# A helical minibinder against a DUF1232 protein

The binder covers a helical surface of a DUF1232 domain-containing protein from Bacillales, where nonpolar side chains lie among charged ones. The 74-residue starting design meets it with its first and third helices.

Target: MADWKTTYTHFLKQAKEDIRDREQLGDLLVQGERALAKVTVDVASNEISNIEREEELTLYFQMKQMLNMLRALYNEQFEMQADKQEELVAAILYFVSPFDAIPDDVPLGLFDDAQVIDYVHEQLASDIDRFHNDM

Starting design: SLSEKEIKKKFKKLQKKFVKKEALKVFGDEDEVDKFMGDDDLDPDDIAEKMREVMRLRREKRAANDDDDDDDDD

All structures and effects on binding here are computational predictions, not measurements. Each round mutates the best binder so far, called the parent sequence.

## Round 1: Leu14His

Leu14His, in helix 1, is computed to be favorable and is carried forward. Histidine keeps leucine's packing against target Val43 and Arg53, and a polar ring may better suit this partly charged spot. Elsewhere, binder Ile7 gains target Thr40, while binder Lys10 loses its hydrogen bonds.

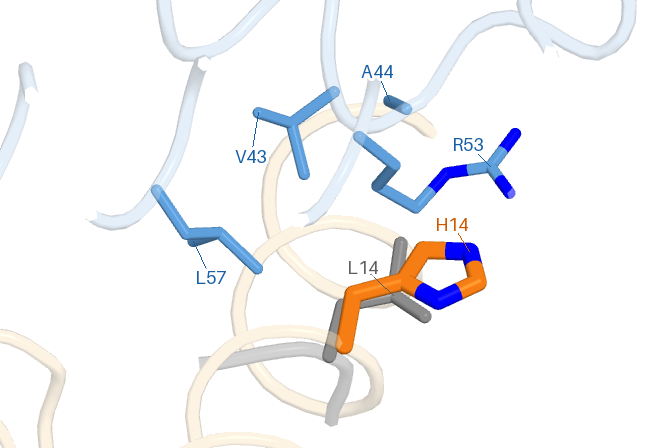
Leu14His with target Val43, Ala44, Arg53 and Leu57; the old side chain is gray, the new one orange and target residues blue. Each close-up shows one of several predicted models, with close polar atoms joined by dashes; the description keeps to bonds found in a majority of the models.

## Round 2: Ile7Met/Phe11Ala/Glu53Ile

Ile7Met/Phe11Ala/Glu53Ile scores far below the parent sequence, with no reliable binding pose. Binder Glu53 has no steady contact to lose, whereas Ile7 covers target Thr40, Val41 and Ala44. Removing the Phe11 ring from target Thr40, Val43, Leu57 and Tyr60 is the likeliest cause, though it is not tested alone.

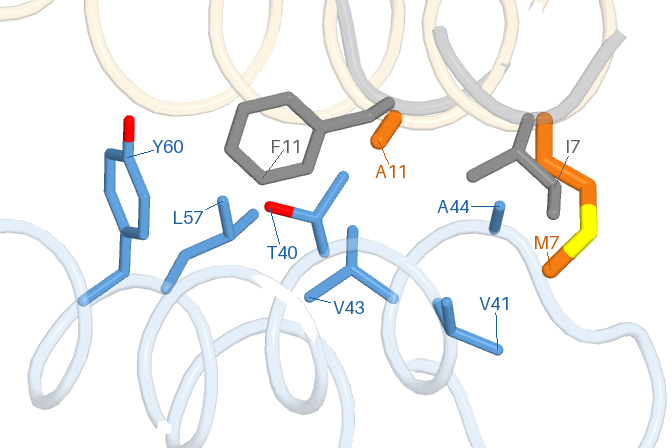
Phe11Ala and Ile7Met, overlaid on the parent pose, with target Thr40, Val41, Val43, Ala44, Leu57 and Tyr60.

## Round 3: Lys10Met

With Lys10Met, predicted binding is much weaker, and the binder cannot be placed confidently. The parent lysine only rests against target Ala44, which methionine could plausibly do too, so the contacts do not explain the drop.

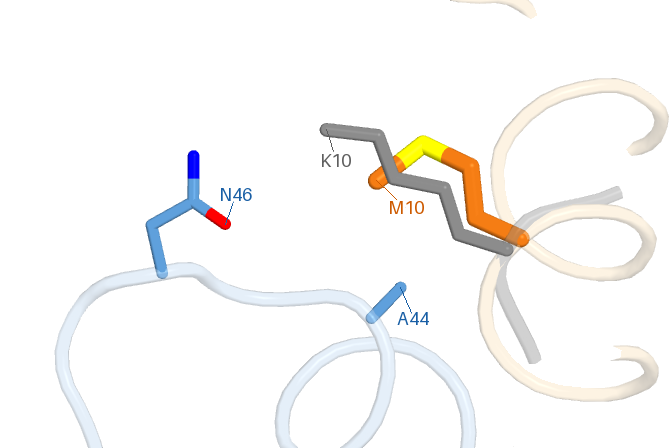
Lys10Met, overlaid on the parent pose, beside target Ala44 and Asn46.

## Round 4: Val19Leu/Glu49Gly/Arg56Leu

Val19Leu/Glu49Gly/Arg56Leu is computed to be unfavorable. Leucine at 19 loses valine's contact with target Phe61. In helix 3, Gly49 gives up a marginal contact with target His132 and may loosen the helix, while Leu56 only grazes target Ile128 and Asp129.

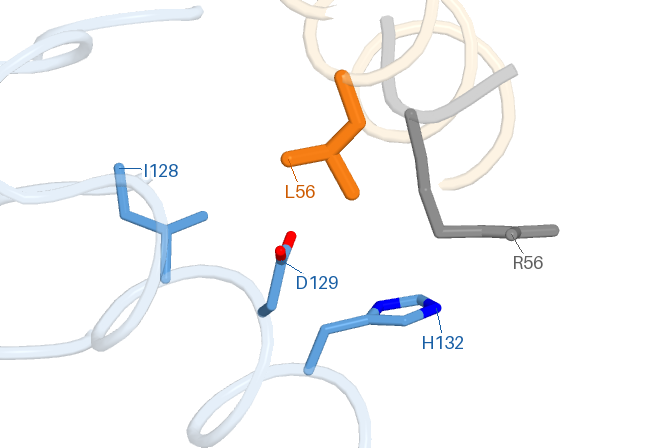
Arg56Leu near target Ile128, Asp129 and His132.

## Round 5: Lys10Ile/Gln15Tyr/Val19Ile

Predicted binding is far weaker for Lys10Ile/Gln15Tyr/Val19Ile. Ile10 still meets target Ala44, and Tyr15 keeps target Leu57 but trades Phe61 for Tyr60. Binder positions 18, 19 and 48 also lose that phenylalanine, while only Met55 gains it, suggesting poorer burial of the ring.

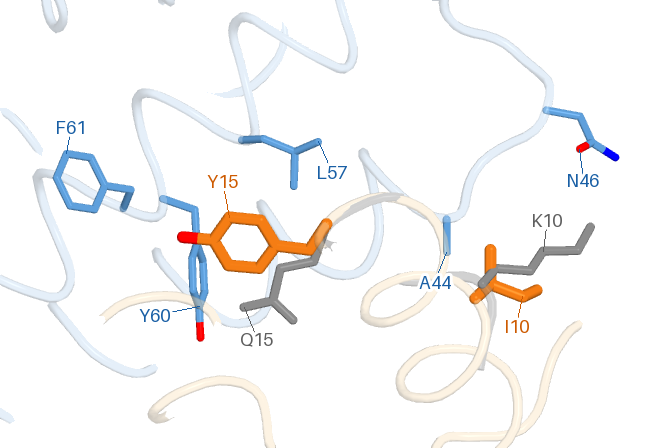
Gln15Tyr and Lys10Ile with target Ala44, Asn46, Leu57, Tyr60 and Phe61.

## Round 6: Phe11Thr/Phe18Ser/Asp45Trp

Phe11Thr/Phe18Ser/Asp45Trp is computed to be strongly unfavorable and leaves the pose uncertain. Small polar side chains replace two binder rings, including Phe18, which lies against target Glu54, Leu57 and Phe61. Tryptophan also cannot reproduce Asp45's salt bridge to target Lys64. Any of these losses could matter.

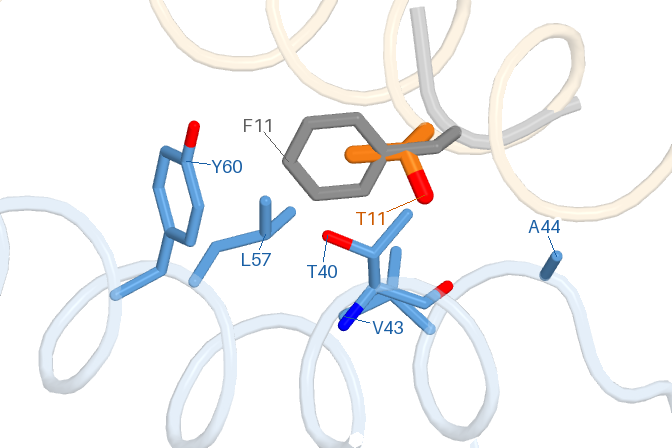
Phe11Thr, overlaid on the parent pose, among target Thr40, Val43, Ala44, Leu57 and Tyr60.

## Round 7: His14Val/Arg52Lys/Arg59Gln

His14Val/Arg52Lys/Arg59Gln scores far below the parent sequence, without a dependable pose. Binder Arg52 only brushes target Gln65 and His132, but Arg59 hydrogen-bonds to target His121 and forms a salt bridge with Asp129. Neutral glutamine cannot form that bridge, and valine at 14 may be too short to span target Val43 and Arg53.

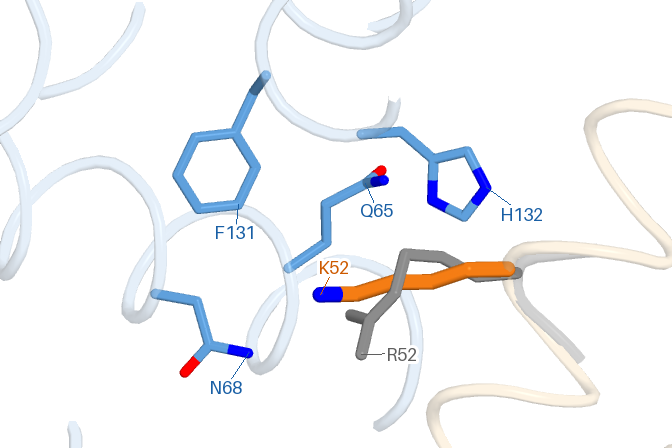
Arg52Lys, overlaid on the parent pose, near target Gln65, Asn68, Phe131 and His132.

## Round 8: Ile7Glu

Ile7Glu leaves predicted binding about the same and is not kept. Glutamate retains target Ala44 but loses Thr40 and Val41, while binder Ala48 regains target Lys64. Tolerance of a charge suggests that position 7 sits at the exposed rim.

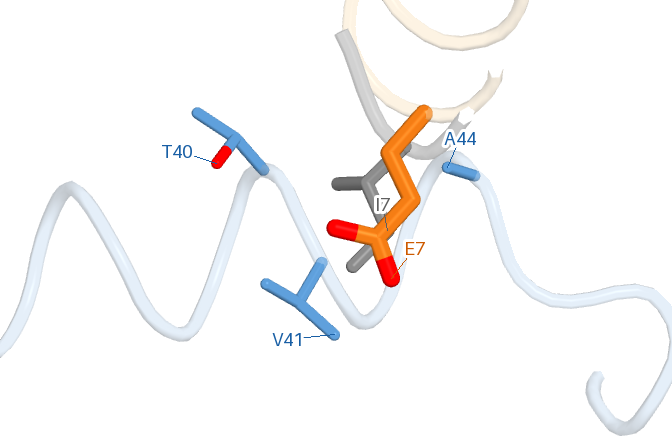
Ile7Glu beside target Thr40, Val41 and Ala44.

## Round 9: Met51Asn

Met51Asn, in helix 3, is computed to be highly unfavorable, and no convincing pose emerges. Methionine lies against target Phe61. Shorter, polar asparagine probably covers that ring poorly, and it is also a weaker helix former.

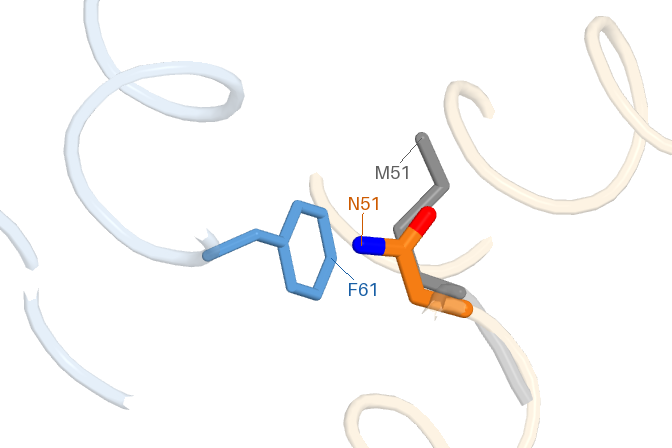
Met51Asn, overlaid on the parent pose, beside target Phe61.

## Round 10: Ile7His/Gln15Leu/Arg52Leu

Predicted binding is weaker with Ile7His/Gln15Leu/Arg52Leu. His7 keeps only target Ala44, and Leu52 settles against target Phe61 and Gln65. Leu15 exchanges target Leu57 and Phe61 for Tyr60, while binder Phe11 also loses Leu57. As in round 5, a bulky residue at 15 may disturb the neighboring packing.

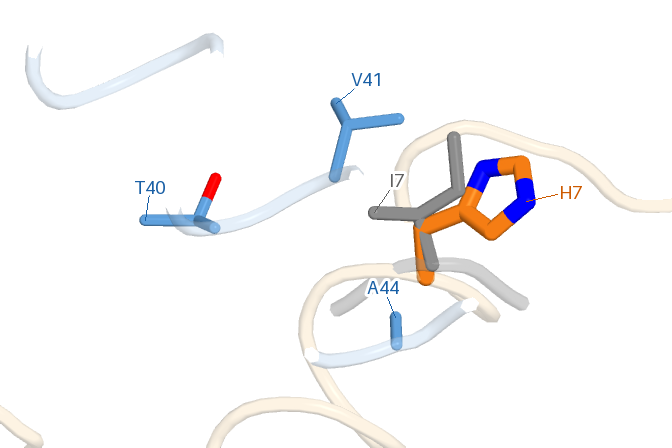
Ile7His beside target Thr40, Val41 and Ala44.

## Round 11: Arg52Tyr

Arg52Tyr scores above the parent sequence and replaces it. Where arginine makes only glancing contacts, tyrosine packs against target Ile128 and His132 and hydrogen-bonds to Asp129. A ring tipped with a hydroxyl appears well matched to this mixed nonpolar and acidic patch.

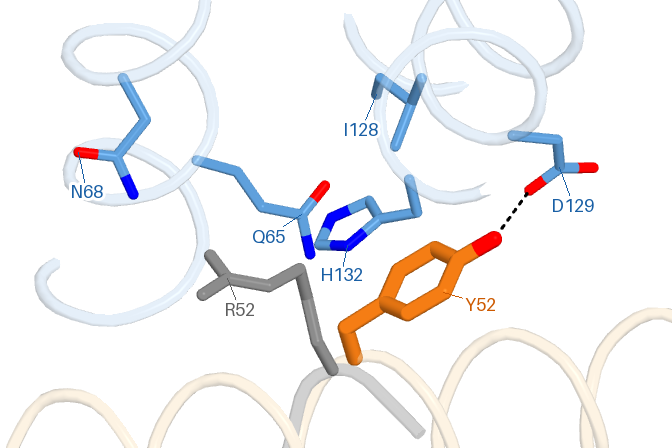
Arg52Tyr with target Gln65, Asn68, Ile128, Asp129 and His132.

## Round 12: Phe18Ile/Val19Met/Tyr52His

Phe18Ile/Val19Met/Tyr52His is computed to be strongly unfavorable. Ile18 keeps the same target partners, but Met19 loses target Phe61. His52 retains target His132 and hydrogen-bonds to Gln65, yet gives up Ile128 and Asp129. Both helices lose contacts, so no single mutation can be blamed.

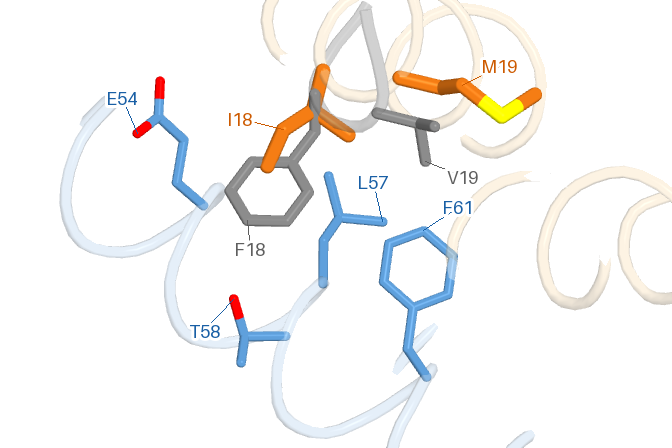
Phe18Ile and Val19Met with target Glu54, Leu57, Thr58 and Phe61.

## Round 13: Lys5Ala

Lys5Ala scores about level with the parent sequence, which stays. Neither side chain at this early helix 1 position makes steady contact with the target, consistent with the neutral result.

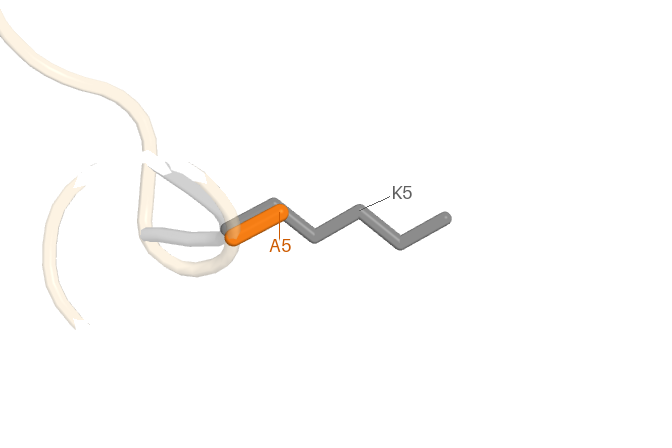
Lys5Ala, with no target residue close enough to draw.

## Round 14: Ile7Leu

Predicted binding is essentially unchanged by Ile7Leu, and isoleucine is retained. Leucine loses target Thr40 and only skims Val41 and Ala44. As with glutamate, snug packing here seems dispensable.

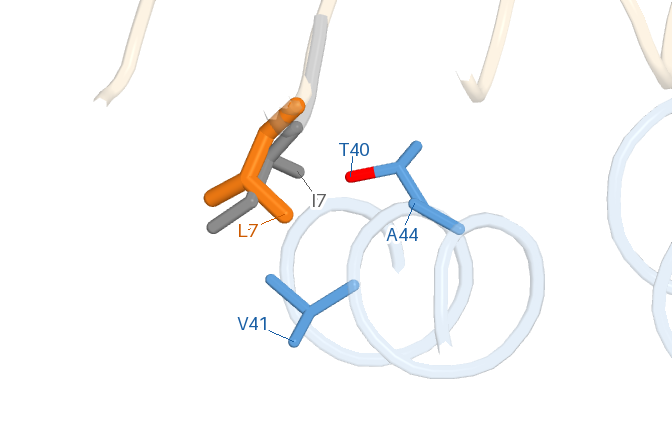
Ile7Leu beside target Thr40, Val41 and Ala44.

## Round 15: Lys10Glu/Gln15Ala/Met55Gln

With Lys10Glu/Gln15Ala/Met55Gln, predicted binding is stronger, and all three mutations are kept. Glu10 stays on target Ala44 but drops the current parent's hydrogen bond to target Asn46. Ala15 lightly touches target Leu57 and Phe61, and Gln55 newly grazes target Gln62 and His121. Binder Ile47 now reaches target Phe61, perhaps because alanine leaves more room, but the mutations cannot be credited separately.

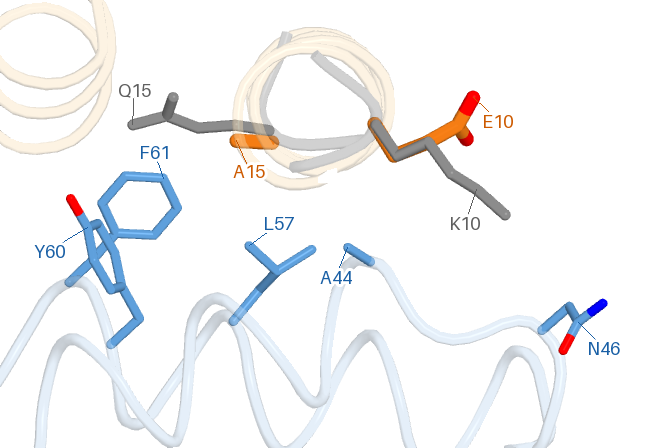
Gln15Ala and Lys10Glu with target Ala44, Asn46, Leu57, Tyr60 and Phe61.

## Round 16: Val19Lys

Val19Lys scores far below the parent sequence. Lysine loses valine's contact with target Phe61, and gains by binder Ala15 on that ring and Glu49 on target His132 do not compensate. Leucine, isoleucine and methionine lose the same contact, suggesting that valine's compact shape matters beyond hydrophobicity.

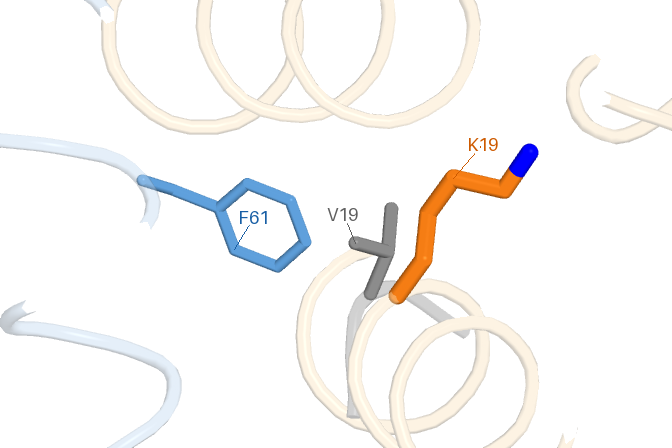
Val19Lys beside target Phe61.

## What this target wants

The best design comes from round 15, carries Lys10Glu/Leu14His/Gln15Ala/Arg52Tyr/Met55Gln and scores far above the start, with a confidently predicted interface.

Final design: SLSEKEIKKEFKKHAKKFVKKEALKVFGDEDEVDKFMGDDDLDPDDIAEKMYEVQRLRREKRAANDDDDDDDDD

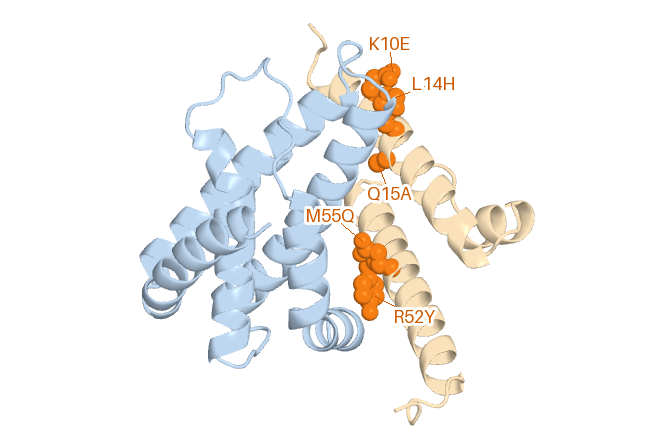
The final complex, with the target pale blue, the binder pale orange and side chains that differ from the start as orange spheres.

The predictions favor nonpolar cover for target Phe61, supplied by binder Phe18, Val19, Ile47, Ala48 and Met51. Single mutations support valine at 19 and methionine at 51 most directly. Binder Phe11 covers the adjoining patch around target Val43, Leu57 and Tyr60, though it is only ever replaced in combination.

At the mixed edges, the models prefer binder His14 against target Val43 and Arg53, and Tyr52 against target Ile128, Asp129 and His132. The final design also pairs binder Lys21, Asp45 and Arg59 with target Glu54, Lys64 and Asp129, respectively, in salt bridges not tested individually. Binder positions 5 and 7 appear tolerant.

The predictions argue against larger side chains at binder position 19 and a short polar one at 51. More tentatively, they disfavor shrinking Phe11, adding hydrophobic bulk at 15, or placing an uncharged, nonpolar residue at 10.